Student: What chemical problem does this site on the cadherin domain of human protocadherin alpha-1 pose?

Tutor: Its strands mix hydrophobic side chains with basic ones and lead into an acidic loop. A binder has to cover the greasy parts while giving the polar groups either partners or access to water.

Student: Here is the target: DQAVYRVHLLETTANGTLVTTLNASDADEGVNGEVVFSFDSGISRDIQEKFKVDSSSGEIRLIDKLDYEETKSYEIQVKAVDKGSPPMSNHCKVLVKVLDVNDNAPEL

And here is the starting 75-residue minibinder: SDFMRELVRAFERQLRAATSIREQIRIYRRMISFIEEFLRDVREEGLQASRAELNYAKRELRYHRRELRRLEALA

Modelled complex:
């Protein structure tokens, strides 16, 4: 089973905010041991510019400003690769929904 | 870093800037809708939320629904 992490962020979320922490047991098909987290190789440039995954902790953090009008959601594909020989990999997804809570008062 | 606290704070800023009761009513209705959607997504779609965040959301929902009813009575 692949893990799916669903989270909401406001478009005003501060840079550096923790989005979620990937659980190694959720992504690990191999031995109980160390895994390295990374974005899948086909990850979009937009995601790489907005998010960072810590390879050891599995923490995903926001690293740039969000803009609801630009992008309303992200599907972030992440892999966990164990340190076996050969290495085994497993995949999971982080689904981020961007919310716009700003409401420009209507004229009149 | 609590999503619900940041959401409520954003709507509180909008309420402070509001100039009419009808504008306040619209802001409350929108805030309530976001909180209701959050709770539904946790229940039905697997949205991640801590127990503390869920309890906060439920408390805020009850409070803001009460305040909306008071404002509607004034309009």
């Amino acid at each position: 089973d692949q893990a799916v992490y669903r989270v909401h962020l406001l478009e005003t979320t501060a840079n550096g905010t923790l989005v979620t922490t990937l659980n190694a047991s959720d992504a690990d098909e191999g031995v109980n041991g160390e895994v390295v987290f990374s974005f899948d190789s086909g990850i979009s440039r937009d995601i790489q510019e907005k998010f960072k995954v810590d390879s050891s902790s599995g923490e995903i953090r926001l690293i740039d400003k969000l803009d609801y009008e630009e992008t309303k959601s992200y599907e972030i594909q992440v892999k966990a690769v164990d340190k076996g020989s050969p290495p085994m990999s497993n995949h999971c997804k982080v689904l981020v929904k961007v919310l716009d809570v700003n409401d420009n008062a209507p004229e009149l | 870093s609590d999503f619900m606290r940041e959401l409520v704070r954003a709507f509180e800023r909008q309420l402070r800037a509001a100039t009419s009761i009808r504008e306040q009513i619209r802001i409350y209705r929108r805030m309530i809708s976001f909180i209701e959607e959050f709770l539904r997504d946790v229940r039905e779609e697997g949205l991640q939320a801590s127990r503390a965040e869920l309890n906060y959301a439920k408390r805020e929902l009850r409070y803001h629904r009460r305040e909306l009813r008071r404002l509607e009575a004034l309009a």

Tutor: Bear in mind that every structure and every effect on binding we discuss is computed, not measured. Each variant is compared with the parent sequence, meaning the best design so far.

Student: Binder R30, in helix 2, hydrogen-bonds to the backbone of target D100, V101 and N102 and rests against V101. Describe the predicted binding consequence of R30Y.

Tutor: A steep decline. No reliable bound arrangement emerges. Tyrosine presumably cannot match arginine's ability to donate hydrogen bonds along a stretch of backbone.

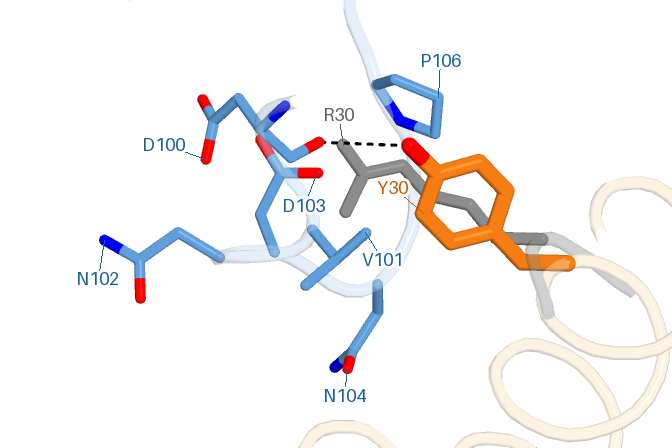
R30Y is shown near target D100, V101 and N102, with the old side chain gray, the new one orange and target residues blue. Here and below, any dashes link polar atoms that lie close in one sampled model; some don't hold up in repeat predictions, and the text doesn't count them.

Student: Binder F3, in helix 1, nestles against target H8, L9, L10 and L99. Is F3D harmful or helpful?

Tutor: Very harmful, by prediction, and the binder's placement becomes uncertain. A short, charged side chain probably pays to shed water there while covering little of the leucine patch.

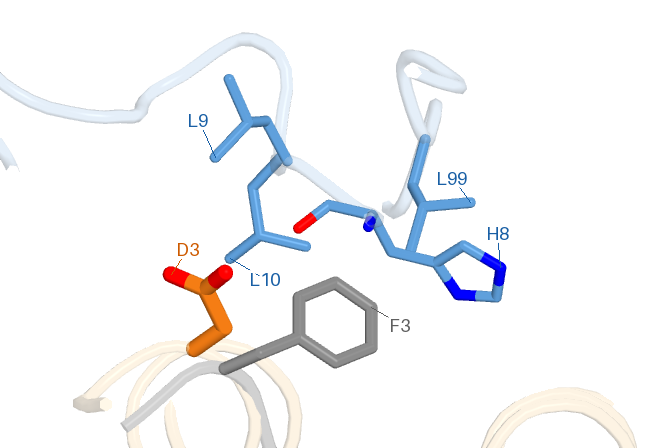
F3D is shown beside target H8, L9, L10 and L99.

Student: Binder D41, in helix 2, touches and hydrogen-bonds to target H8. Does D41E push affinity up or down?

Tutor: Up, in the model, so it enters the parent sequence. E41 keeps the H8 hydrogen bond and forms a salt bridge with target K97, which binder E37 gives up. The extra methylene probably lets it reach both partners.

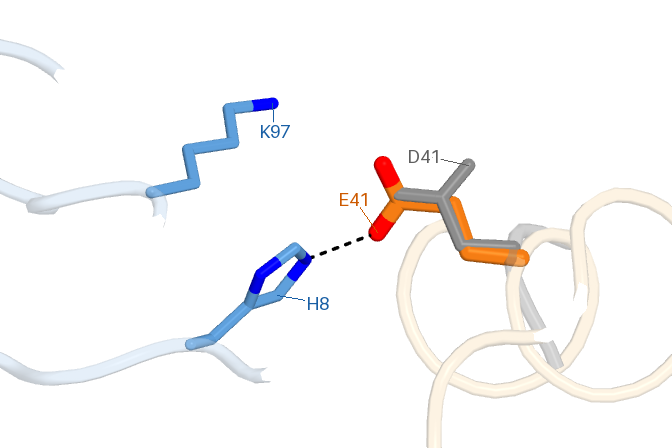
D41E is shown with target H8 and K97.

Student: Binder E41 links those residues, while L47, in a binder loop, lies against target R6, V7 and H8. Rate E41D+L47P: helps, hurts, or neutral?

Tutor: It is predicted to hurt. D41 still reaches H8 and K97, and binder E37 regains its bridge, but P47 touches only R6 and binder Q48 loses its hydrogen bond to target T20. Proline may fit the strand poorly, though undoing D41E could also explain the decline.

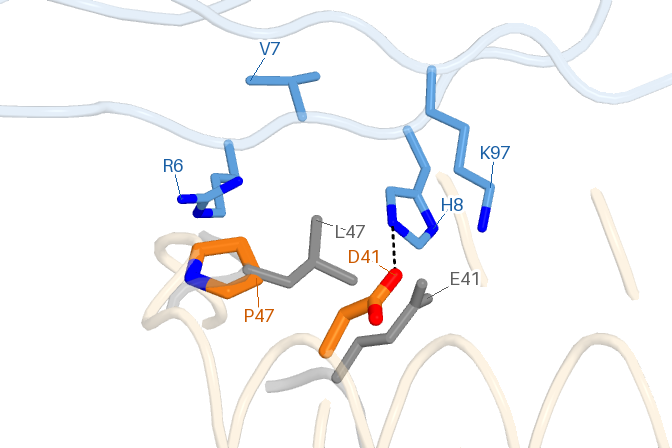
E41D+L47P is shown with target R6, V7, H8 and K97.

Student: Binder E6, in helix 1, only grazes target L10. How would binding shift with E6K?

Tutor: It would be expected to weaken. K6 merely brushes target L10 and T17, so the contacts don't explain the loss.

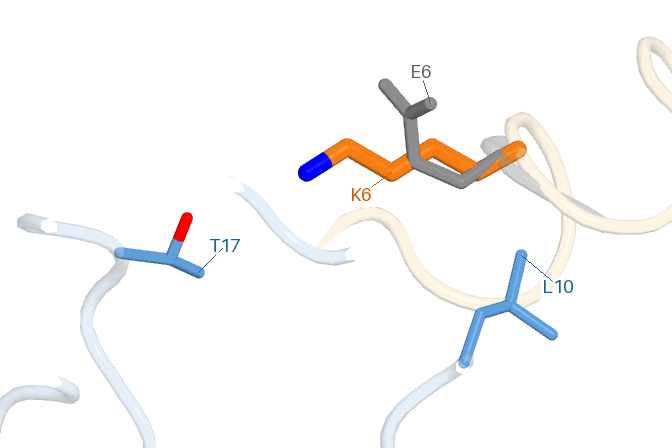
E6K is shown near target L10 and T17.

Student: Binder E45, in helix 2, hydrogen-bonds through its backbone to target R6. What is the predicted consequence of E45W?

Tutor: Decline. W45 keeps that bond and also leans on R6, so the contacts offer no clear cause. Added contact need not mean a better design.

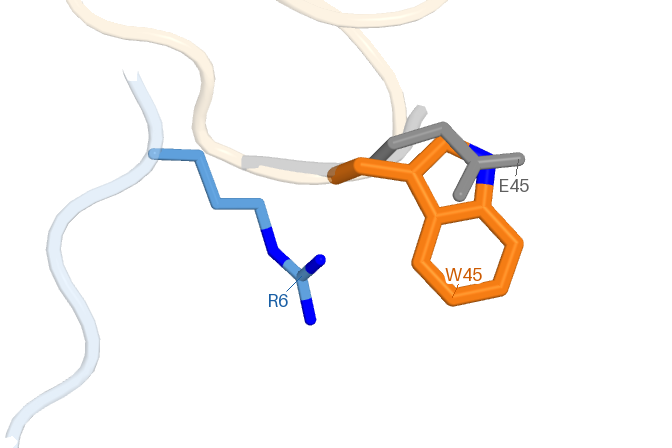
E45W is shown beside target R6.

Student: Q48, in the binder loop, pairs backbone to backbone with target R6 and hydrogen-bonds to T20. Is Q48M harmful or helpful?

Tutor: Helpful, the prediction says, and it joins the parent sequence. M48 retains the backbone pairing, drops the T20 bond and lies against target Y5. A flexible, nonpolar side chain plausibly suits that aromatic ring better than an amide does.

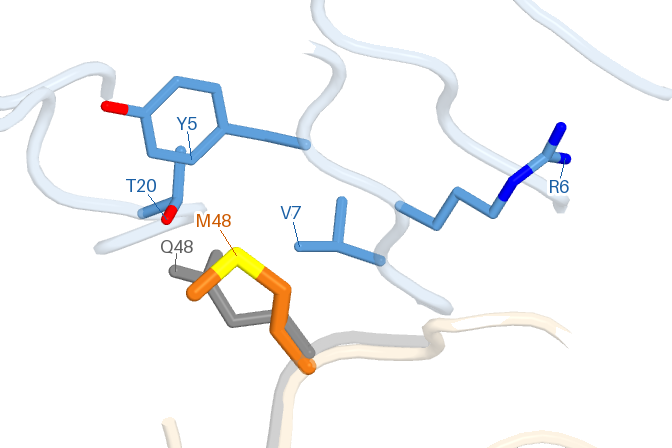
Q48M is shown with target Y5, R6, V7 and T20.

Student: Binder E6 skims target L10 and T13, and binder E41 engages H8 and K97. I'd welcome your opinion on whether E6D+E41V moves affinity up or down.

Tutor: Far down, as computed, with no trustworthy complex to inspect. Valine cannot make E41's hydrogen bond or salt bridge, which is a likely cause, but E6D may contribute too.

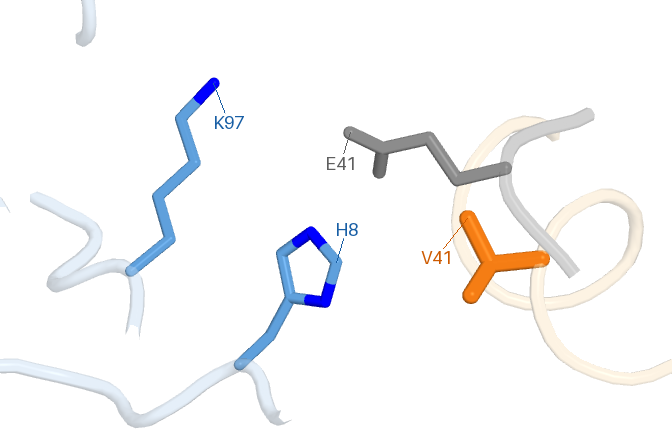
E41V is shown with target H8 and K97.

Student: Binder F34, in helix 2, covers target L99 and V101. Does F34I help, hurt, or leave things alone?

Tutor: It hurts predicted binding badly. I34 makes no lasting contact with the target. Isoleucine is hydrophobic too, but apparently lacks the ring's reach.

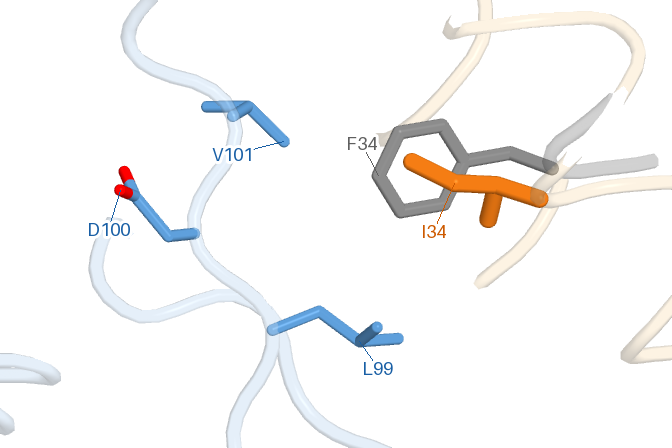
F34I is shown near target L99, D100 and V101.

Student: Binder E23, in helix 2, has no consistent target partner, and binder L47 contacts R6, V7 and H8. How would binding shift with E23R+L47F?

Tutor: It would be expected to strengthen greatly, and both mutations are carried forward. R23 forms salt bridges with target D103 and E107. F47 keeps leucine's contacts and adds target K97, while binder F38 settles against H8. Better charge matching and broader strand coverage are both plausible, and this variant cannot separate them.

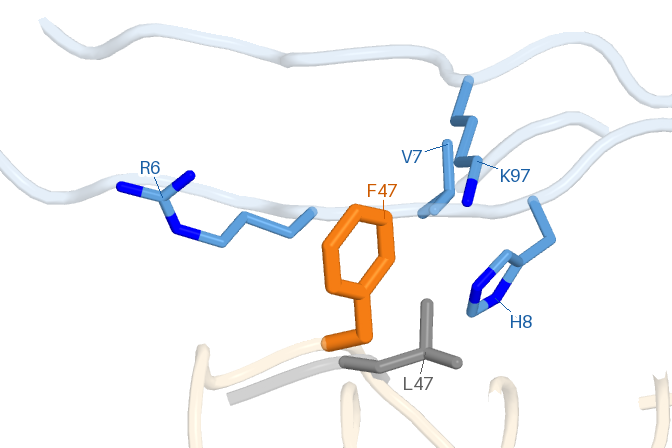
L47F is shown with target R6, V7, H8 and K97.

Student: Return to binder F3, on target H8, L9, L10 and L99. Sum up the predicted consequence of F3E.

Tutor: A large decline. E3 touches L9 and hydrogen-bonds to the L10 backbone, but leaves H8 and L99. New contacts elsewhere, with target D100 and V101, don't compensate. As with aspartate, a carboxylate seems ill suited to this greasy patch.

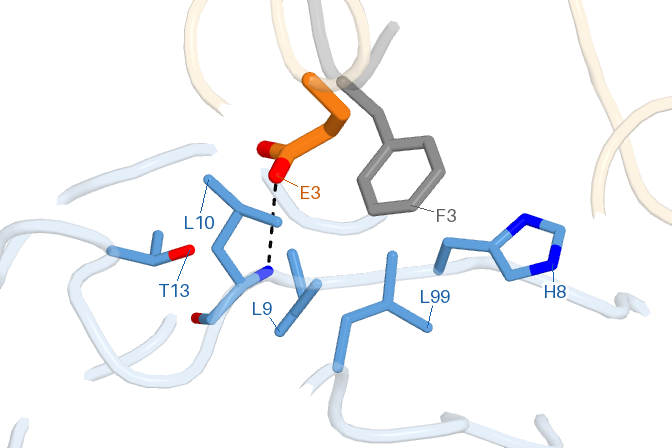
F3E is shown among target H8, L9, L10 and L99.

Student: Binder R23 pairs with target D103 and E107. Is R23S harmful or helpful?

Tutor: Neither, according to the prediction, so the parent sequence keeps R23. S23 has no stable target contact, which suggests those salt bridges add little, perhaps because water competes for the charges. That points toward L47F for the earlier gain, although removing E23 from an acidic neighborhood may also have helped.

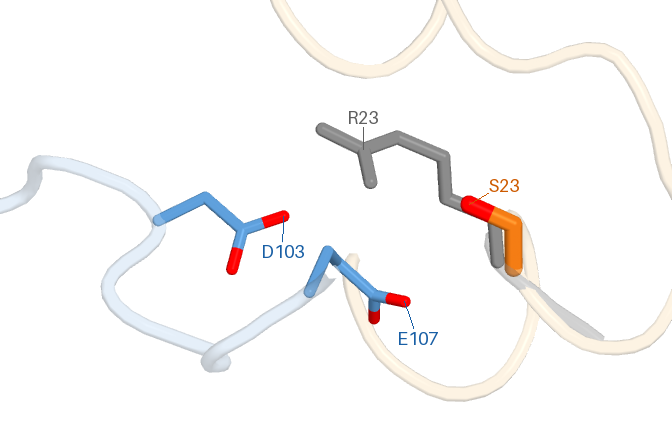
R23S is shown near target D103 and E107.

Student: Binder L7, in helix 1, sits against target L10 and V101. Does L7F send affinity up or down?

Tutor: Sharply down, in the model. F7 touches the same residues and binder A10 gains contact with V101, but binder F34 loses target L99. The larger ring may crowd the interface and disturb F34's fit.

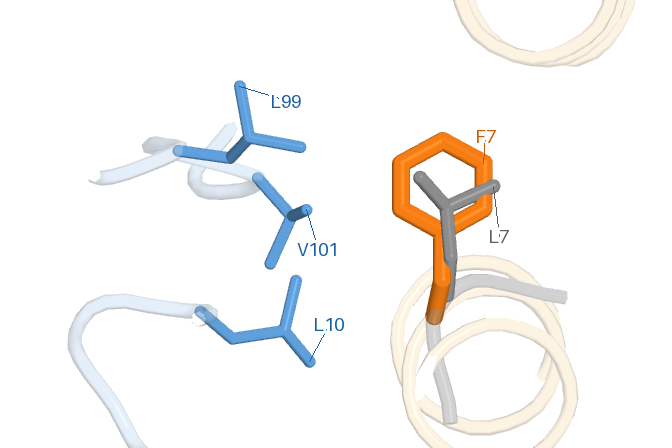
L7F is shown with target L10, L99 and V101.

Student: Binder F34 covers target L99 and V101, while binder E41 bonds with H8 and K97. How do you rate F34N+E41R?

Tutor: It hurts, as modelled. N34 scarcely reaches L99 and V101. R41 keeps the H8 hydrogen bond but puts positive charge beside K97. Lost hydrophobic cover and repulsion could each contribute.

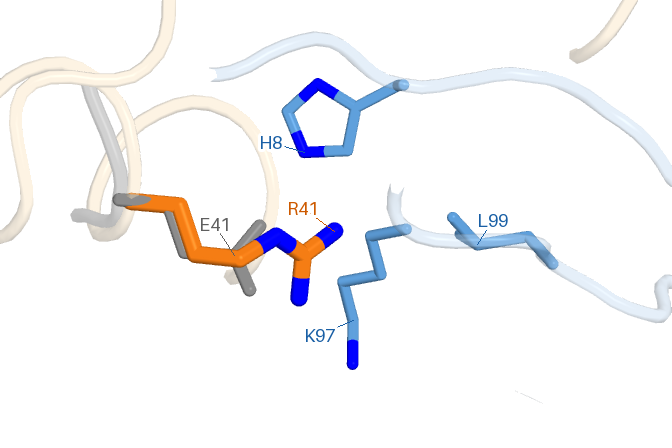
E41R is shown with target H8, K97 and L99.

Student: How would binding shift if the binder took on F3M, replacing the ring against target H8, L9, L10 and L99?

Tutor: It is predicted to stay about level, so F3 remains. M3 retains H8, L10 and L99, with small contact changes at binder R23 and R30. Taken with the acidic variants, this suggests the position needs nonpolar bulk more than aromaticity.

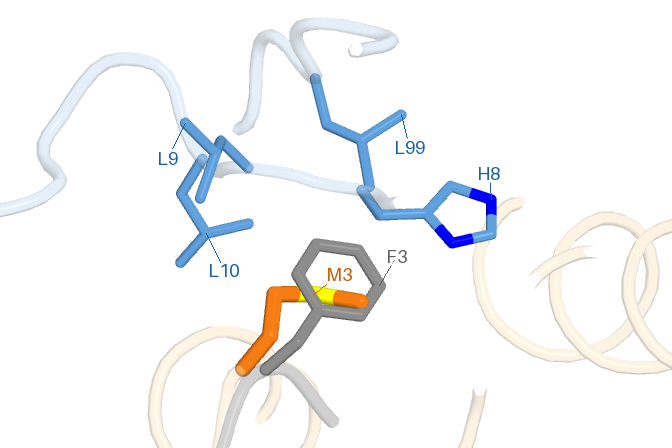
F3M is shown beside target H8, L9, L10 and L99.

Student: And R23F, replacing the binder arginine that bridges to target D103 and E107? Give me the predicted change.

Tutor: None, roughly, and R23 stays. F23 rests against E107 with no salt bridges. Like serine, it suggests that positive charge is dispensable here.

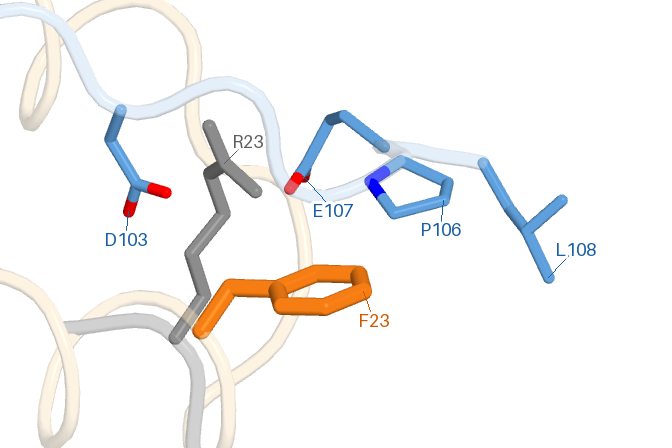
R23F is shown near target D103, P106, E107 and L108.

Student: Which design comes out best overall?

Tutor: The one carrying E23R+D41E+L47F+Q48M. It is predicted to bind far better than the start, with a confidently modelled interface. Its sequence is: SDFMRELVRAFERQLRAATSIRRQIRIYRRMISFIEEFLREVREEGFMASRAELNYAKRELRYHRRELRRLEALA

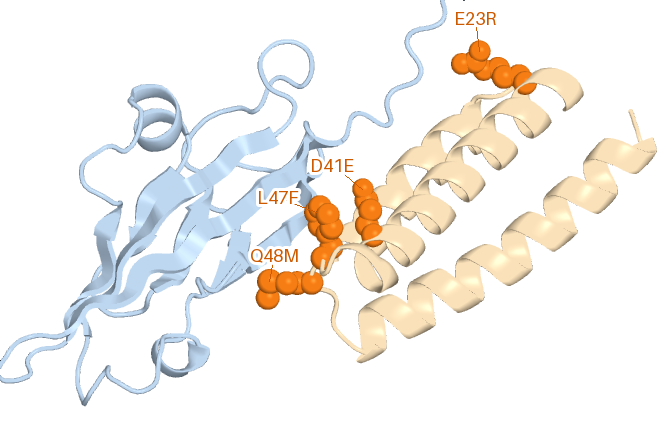
The whole final complex is shown with the target pale blue, the binder pale orange and the side chains that differ from the start as orange spheres.

Student: So what does this target want from a binder?

Tutor: The predictions favor closely fitted hydrophobic cover over target L10, L99 and V101. On the binder, that means phenylalanine or methionine at position 3, leucine rather than phenylalanine at 7, and phenylalanine's reach at 34. Beside that patch, they favor arginine at 30 to hydrogen-bond to the backbone around target V101.

Along the target strand from Y5 to H8, they favor binder glutamate at 41, linking H8 with K97, methionine at 48 with its backbone paired to R6, and probably phenylalanine at 47. Binder position 23 accepts arginine, serine or phenylalanine about equally.

The predictions argue against acids at binder position 3, tyrosine at 30 and smaller side chains at 34, and, for unclear reasons, lysine at 6 and tryptophan at 45. Valine or arginine at 41 and proline at 47 are also suspect, though each appears only alongside another mutation.